Substitutions in an antibody Fv directed at an alphaproteobacterial ATPase

The starting design is an antibody Fv that sits against loops and helices of an ATPase from Alphaproteobacteria, possibly a single domain of that protein. All structures and outcomes here come from computer prediction, and real binding may differ.

Target sequence: MSDTRIEKTIFINSTPENVWLYLTDKEKLGEWFHPTNVNLSAGKDYQLLGDSGDKICWGRVVEAQAPSRLVYTFTHGHLDGVETTVIWELSPVHDGTLLKLTHEGLANDAVSDPLGMLISHDKGWDDHFGRLREKAAS

Starting design: VH: EVQLVESGGGLVQPGRSLRLSCAASGFTFSKSSMHWVRQAPGKGLEWVSGINHQNKILGYADSVKGRFTISRDNAKNSLYLQMNSLRAEDTALYYCAKKIKHPGSYGGSGFVWGQGTMVTVSS VL: DIQMTQSPSSVSASVGDRVTITCRATQGIRKFLAWYQQKPGKAPKLLIYAADKLESGVPSRFSGSGSGTDFTLTISSLQPEDFATYYCQQYNDFPRTFGGGTKVEIK

The two are predicted to dock like this:
Amino acid sequence: MSDTRIEKTIFINSTPENVWLYLTDKEKLGEWFHPTNVNLSAGKDYQLLGDSGDKICWGRVVEAQAPSRLVYTFTHGHLDGVETTVIWELSPVHDGTLLKLTHEGLANDAVSDPLGMLISHDKGWDDHFGRLREKAAS
Amino acid sequence: EVQLVESGGGLVQPGRSLRLSCAASGFTFSKSSMHWVRQAPGKGLEWVSGINHQNKILGYADSVKGRFTISRDNAKNSLYLQMNSLRAEDTALYYCAKKIKHPGSYGGSGFVWGQGTMVTVSS
Amino acid sequence: DIQMTQSPSSVSASVGDRVTITCRATQGIRKFLAWYQQKPGKAPKLLIYAADKLESGVPSRFSGSGSGTDFTLTISSLQPEDFATYYCQQYNDFPRTFGGGTKVEIK
């Protein structure tokens, strides 16, 4: 169970450089994912915010290699700081972007319902990707 | 059956130190998040600090930052609170608390509590 | 830090009365709110988690509702064993924070 992870691959009708802005720019992130308190850059702490400004999750950007690779941690406050890792990889494809998501650590032994964590985040990423494809395509 | 037994409280002068302990049994301590919560006499509840199963400190209440240190020893099934530079306003009943895990709620829930150990800080 | 404002601070009630206690957060906490009962000289006991989920062994006369910032605990028909102090607590953010408590007293 420690190796179980979500993996998703989508195609976006936009350049990797533009998709990168949608993954890292504070205002662009708010259009499809969640508002953040800062732009995402290597070594910086960040917070994801809800509609009323409440802190949903937080983390630290581990890697930011524009425009190809972004890695950050994802900490859940209501789960007593359970930390997961989100990995984004971007590749150019036919004037667009192949975007790969890997989300690790959801099914850890501190979680009483590992399958529920996997299912809910799987559904959550699908919803976010629908918005991302719309917003990032120009 | 979950059991949490706090100890180490007592009467101390301001500026002194105390170390609280919580002995845990009836569950897998090493897989649990553990917390300290205090209640001043006649007052409400205040979360002091927490430490998760991966030994990550979850923070401190502003009123105790820089003076208190939470720790755990999984081999001894024990939670600790080192309290330095004690002040009169630290006078309270200190509870050890274990986070309850519920399926289908992302594992988040409230606490199961011990009986508490009393700390009195007075000249 | 998220402040939790609980009201009323006390209520005098008779056995059989419906009692309603409210809790308001200064920031949204989604549904990550717990309610506790505390009797004199005893540790708090969990009643409600996730705003509206009843803890095992808790009588069905207790119920919770709300999300975001406004939450309610209801005791539909007060029993003699329900005279206690009740606290709400958010677990969306650190530090965890509690409401100031509501003492339910016999009239």

Antibody residues carry H: for the heavy chain or L: for the light chain and are numbered sequentially along each; target residues have no prefix. The target's loop residue Asp80 lies among H:Ser33, H:His35, H:Asn52, H:Leu58, H:Lys99, L:Phe94 and L:Arg96. Nearby, the helical His78 rests against L:Phe32 and L:Tyr91. CDR-H3 extends to Ser112, Asp113 and Ser120, while the light chain reaches Lys55 and Ile56. Each step is made on, and compared with, the best design so far, called the parent sequence.

1. What does H:P103D do in CDR-H3? It is predicted to be tolerated, scoring about the same, and the parent sequence stays unchanged. The proline only grazes Ser112 and Asp113, and the aspartate grazes just Ser112. With so little contact, the position apparently accepts a negative charge even near an acidic target loop.

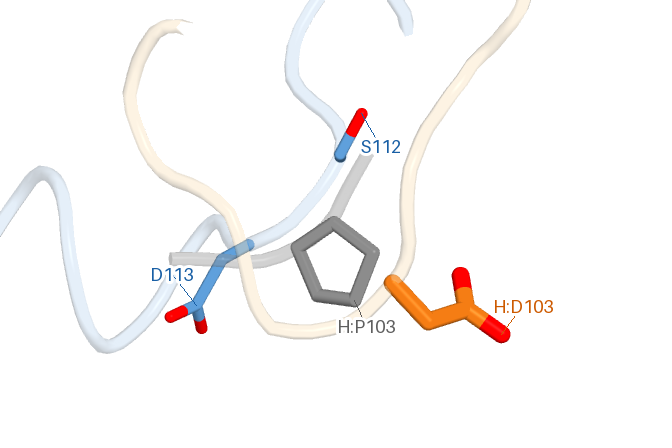
H:P103D beside Ser112 and Asp113, with the old side chain in gray, the new one in orange and target residues in blue. Each close-up shows one of several predicted models, with close polar atoms joined by dashes; some don't hold up in repeat predictions, and the text doesn't count them.

2. How does L:Y91L in CDR-L3 fare? It is inferior by the score and is dropped. The tyrosine lies against His78, whereas with leucine the model cannot place the antibody reliably. A flat aromatic ring probably suits the histidine's ring better than a shorter, branched side chain does.

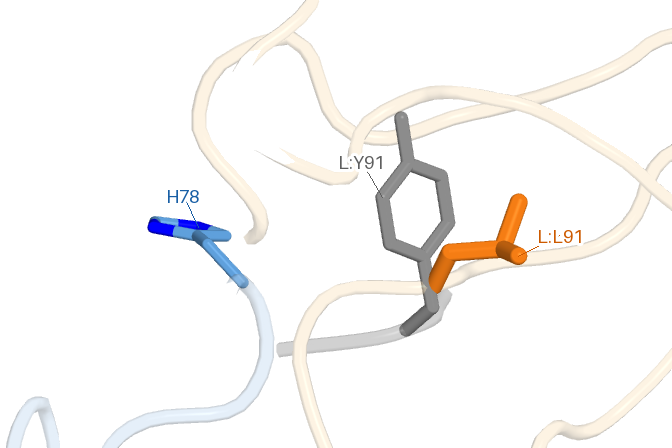
L:Y91L shown with the target's His78.

3. What follows from H:N52K in CDR-H2? Predicted affinity decreases sharply, so the asparagine stays. It makes a hydrogen bond to the backbone of Asp80, and the lysine variant has no dependable binding mode. A positive charge might seem to suit an aspartate, but this contact is with the main chain, and lysine is plausibly too long to reproduce it.

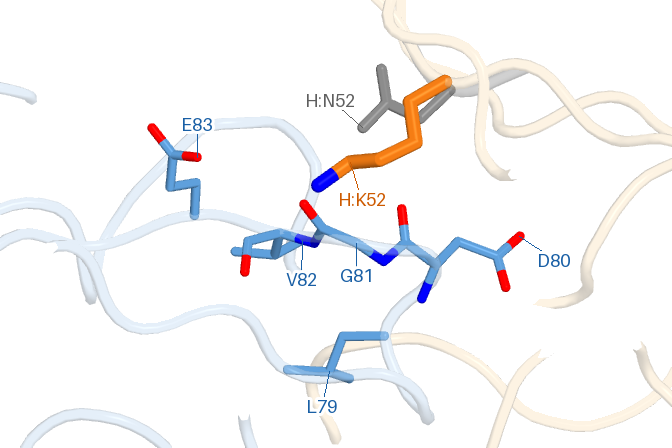
H:N52K laid onto the earlier design's pose, with target residues Leu79 through Glu83.

4. What happens when L:F94W and L:R96S are combined in CDR-L3? The pair is predicted to be severely damaging and is discarded. In the parent sequence, L:Phe94 leans on Asp80, while L:Arg96 forms a salt bridge with it and a hydrogen bond to the Gly77 backbone. The variant's placement is uncertain. Serine lacks arginine's charge and reach, and tryptophan may crowd the site, but their effects cannot be separated.

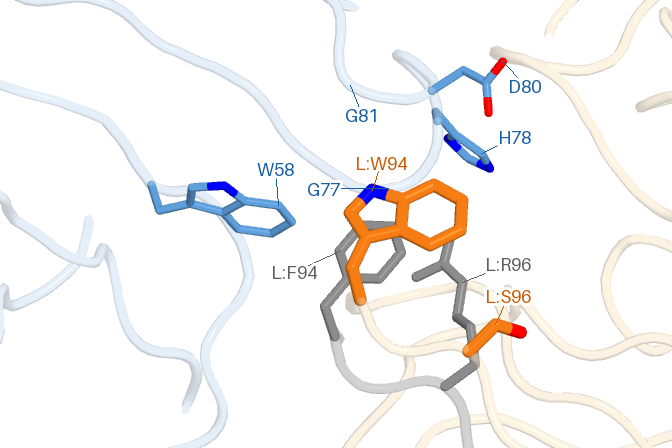
L:F94W and L:R96S near Trp58, Gly77, His78, Asp80 and Gly81.

5. And H:K99D in CDR-H3 with L:G28E in CDR-L1? Together they are expected to reduce affinity greatly, and neither is kept. H:Lys99 bonds to the His78 backbone, touches Leu79 and pairs with the charge of Asp80; L:Gly28 just skims Asp54. No reliable complex emerges for the variant. Each substitution puts an acid near a target aspartate, so repulsion is a reasonable suspicion, more so at the closely engaged H:99.

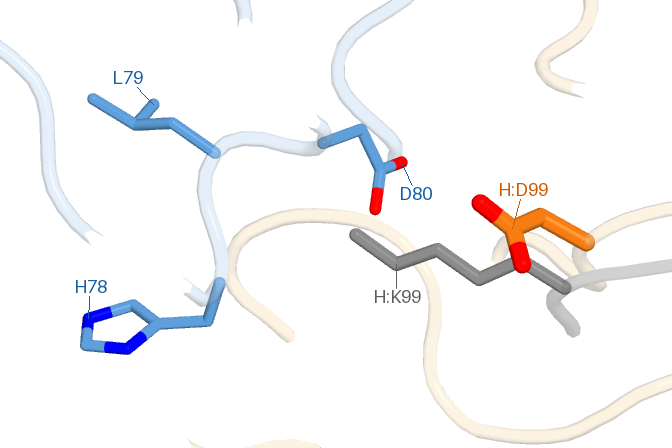
H:K99D with His78, Leu79 and Asp80.

6. What comes of H:S33Q in CDR-H1 and H:Y106W in CDR-H3? This variant is far inferior by the score, leaving the parent sequence in place. The small H:Ser33 fits against Asp80 and hydrogen-bonds to it, and H:Tyr106 meets the helix at Ser120. Both replacements are larger, and either could disturb the fit, though the modelled arrangement is too doubtful to show how.

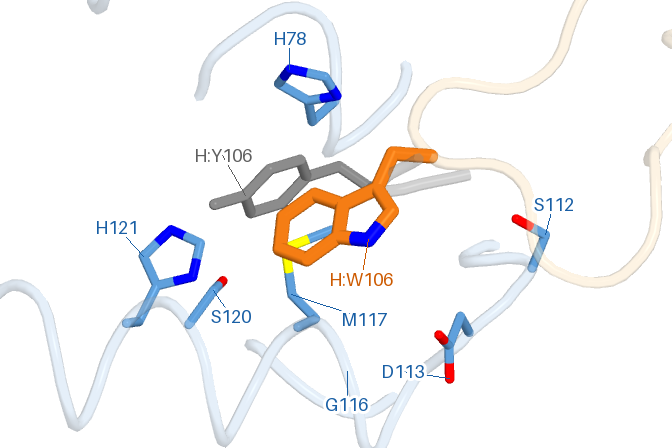
H:Y106W among His78, Ser112, Asp113, Gly116, Met117, Ser120 and His121.

7. How do H:P103Y and L:R96T affect the design? A large loss of affinity is predicted, and both are set aside. The model finds no convincing way to dock the variant. H:Pro103 has little contact to lose, whereas threonine cannot supply the salt bridge from L:Arg96 to Asp80. That makes the arginine's removal the likelier cause, although the tyrosine is not tested alone.

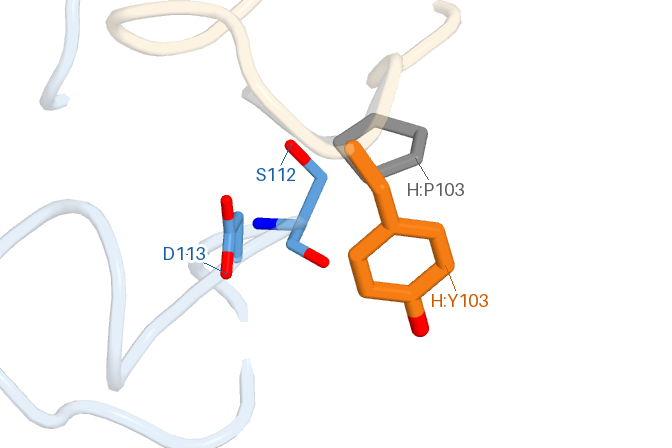
H:P103Y next to Ser112 and Asp113.

8. What is the effect of H:S105N in CDR-H3 with L:R30Q in CDR-L1? Predicted affinity increases, and this variant becomes the parent sequence. H:Ser105 brushes His78, while the asparagine brushes Ser112 and Asp113 instead. L:Gln30 keeps the arginine's packing against Ile56, on a target strand, but loses its hydrogen bond to that residue's backbone. The bond is evidently dispensable here, yet these contacts do not explain the gain or say which substitution provides it.

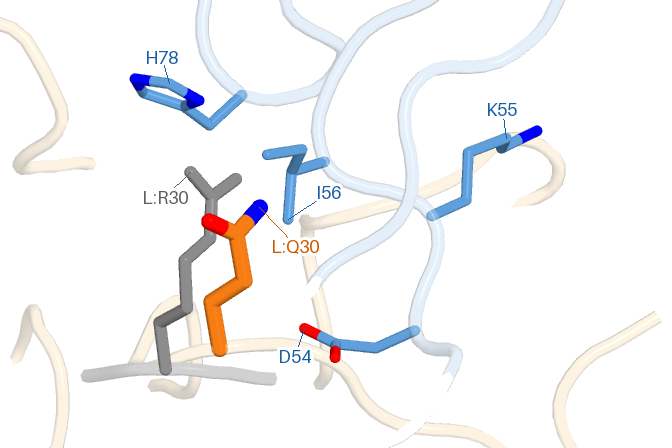
L:R30Q with Asp54, Lys55, Ile56 and His78.

9. What about H:G104N and H:S109Y, both in CDR-H3? They are predicted to be advantageous, and both are carried forward. H:Gly104 by now only grazes Asp113, and the asparagine lightly touches it and Ser112. H:Ser109 has no consistent contact, but the tyrosine reaches Asp80, packing on it and making a hydrogen bond. Elsewhere, H:Lys56 gains a salt bridge with Glu83 and H:Lys99 loses its own with Asp80. Tyrosine's long reach and hydroxyl offer a plausible explanation, though the benefit belongs to the pair.

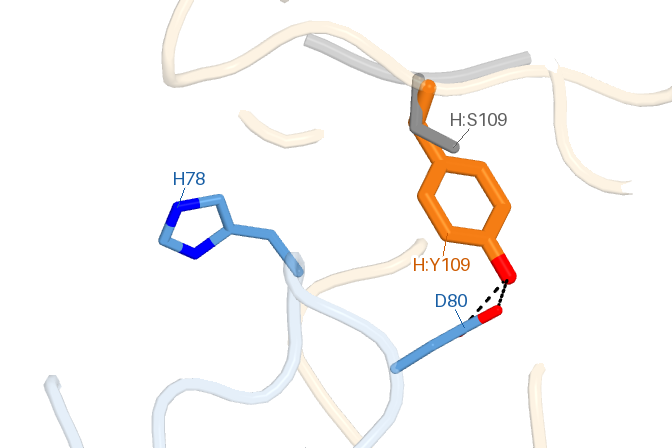
H:S109Y with His78 and Asp80.

10. How does the design respond to H:K101F in CDR-H3 plus L:R96K? The combination is expected to reduce affinity substantially and is not retained. H:Lys101 rests on Ala110; the phenylalanine instead lies against Asp113 and Met117, with its backbone bonded to Ser112. L:Lys96 preserves the arginine's links to Gly77 and Asp80. H:His53 and H:Lys101's neighbour H:Pro103 gain packing on Val82 and Asp113 respectively, but H:Lys31 loses a salt bridge to Asp109 and H:His102 its backbone bond to Ser112. A poorer fit along this acidic loop may outweigh the new packing, though lysine could also be an imperfect stand-in for arginine.

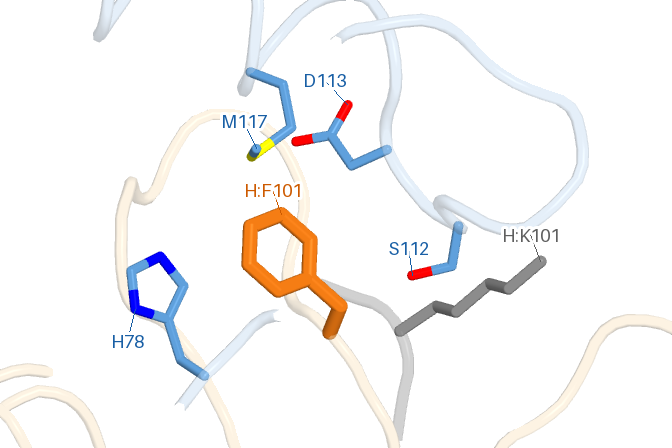
H:K101F with His78, Ser112, Asp113 and Met117, the old binder laid onto the new pose.

11. Where do H:K31Y in CDR-H1 and H:L58Y in CDR-H2 lead? Predicted affinity falls steeply, and the parent sequence stands. H:Lys31 forms a salt bridge with Asp109, and H:Leu58 sits against Asp80. With the tyrosines, the antibody's position is unresolved. Losing the charge pair, adding bulk beside Asp80, or both could be responsible.

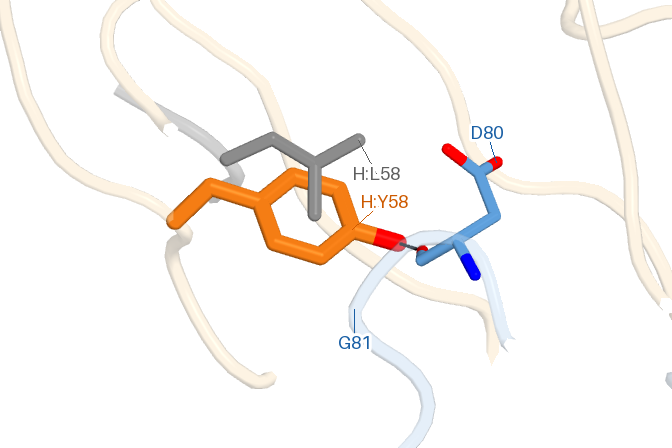
H:L58Y beside Asp80 and Gly81.

12. What does H:P103K do? It is expected to enhance affinity and joins the parent sequence. Lysine, like proline, makes only glancing contact with Ser112, but H:Tyr106 gains a hydrogen bond from its backbone to His78. The effect may be indirect, with CDR-H3 settling differently. Attraction to nearby acids could contribute, but charge alone is a weak explanation, since aspartate here costs nothing apparent in step 1.

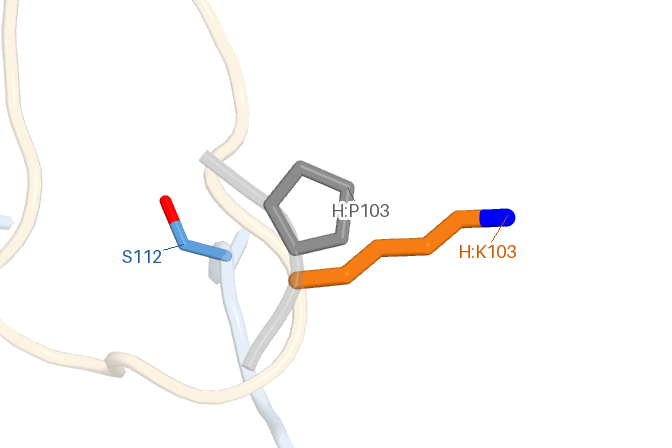
H:P103K near Ser112.

13. What results from H:H35Y in CDR-H1 with L:Q30K? The pair is markedly inferior by the score and is left behind. Tyrosine keeps the histidine's hydrogen bond to Asp80 and adds packing, lysine touches Ile56 as glutamine does, and H:Lys99 regains its salt bridge with Asp80. These contacts do not account for the loss. Crowding around Asp80 or a positive charge near Lys55 is conceivable, but neither is isolated.

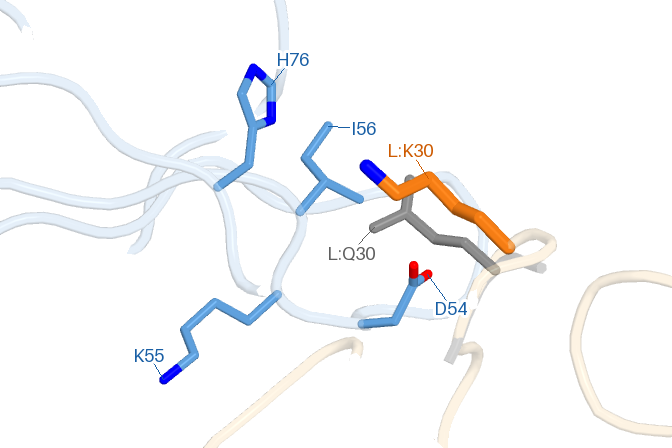
L:Q30K with Asp54, Lys55, Ile56 and His76.

14. How do H:K99Y and H:N105R in CDR-H3 compare with the parent sequence? They are predicted to be highly damaging and are not adopted. H:Tyr99 keeps the lysine's contacts with the His78 backbone and Asp80, and adds packing on His78. At H:105, the backbone hydrogen bond moves from Asp113 to Ser112. H:Gly108 gains a main-chain bond to His78, but H:Tyr106 loses its backbone bond there, and H:Lys101 lets go of Asp109 and Ala110. The larger side chains seem to rearrange the loop unfavorably, and removing a positive charge beside Asp80 may add to the cost.

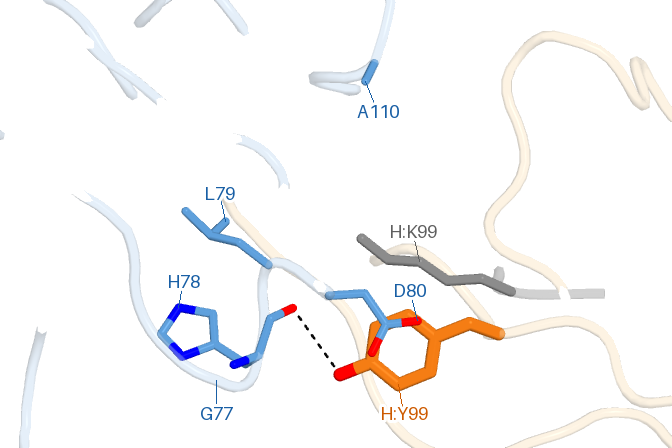
H:K99Y among Gly77, His78, Leu79, Asp80 and Ala110.

The best design is the one from step 12, carrying H:P103K, H:G104N, H:S105N, H:S109Y and L:R30Q. It is far superior to the start by the score, and its interface is predicted with confidence.

Final design: VH: EVQLVESGGGLVQPGRSLRLSCAASGFTFSKSSMHWVRQAPGKGLEWVSGINHQNKILGYADSVKGRFTISRDNAKNSLYLQMNSLRAEDTALYYCAKKIKHKNNYGGYGFVWGQGTMVTVSS VL: DIQMTQSPSSVSASVGDRVTITCRATQGIQKFLAWYQQKPGKAPKLLIYAADKLESGVPSRFSGSGSGTDFTLTISSLQPEDFATYYCQQYNDFPRTFGGGTKVEIK

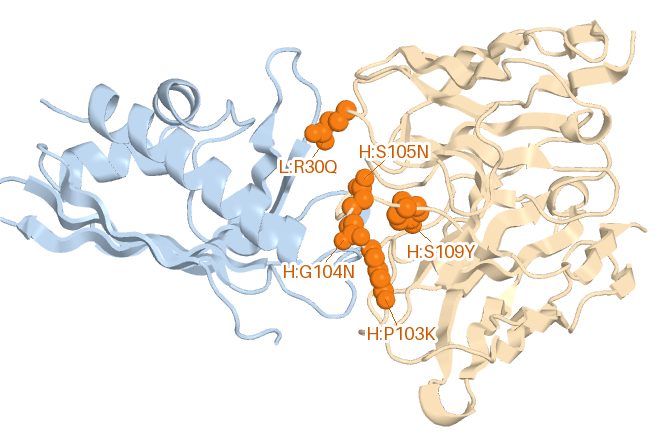
The whole final complex, with the target in pale blue, the antibody in pale orange and side chains that differ from the start as orange spheres.

What, then, does this target want from a binder? The predictions favor a close-fitting, polar and positively charged pocket around Asp80. It uses compact hydrogen-bonding residues at H:Ser33, H:His35 and H:Asn52, positive side chains at L:Arg96 and H:Lys99, packing from H:Leu58 and L:Phe94, and the reach of H:Tyr109. His78 is best met by aromatic rings, at L:Tyr91, L:Phe32 and H:Tyr109, while H:Tyr106 covers the helix from Gly116 to Ser120.

At the rim, the favored design pairs H:Lys31 with Asp109, H:Lys56 with Glu83 and L:Asp93 with Lys55, holds H:Lys101 against Asp109 and Ala110, and rests L:Gln30 on Ile56. The lightly engaged stretch H:103 to H:105 has room for change, with lysine and asparagines scoring best among the variants tried.

The predictions argue against replacing L:Tyr91 with leucine or H:Asn52 with lysine. They also discourage enlarging residues that already touch Asp80 and replacing L:Arg96 or H:Lys99, although that evidence comes largely from paired substitutions. Added contacts alone are no sign of higher predicted affinity.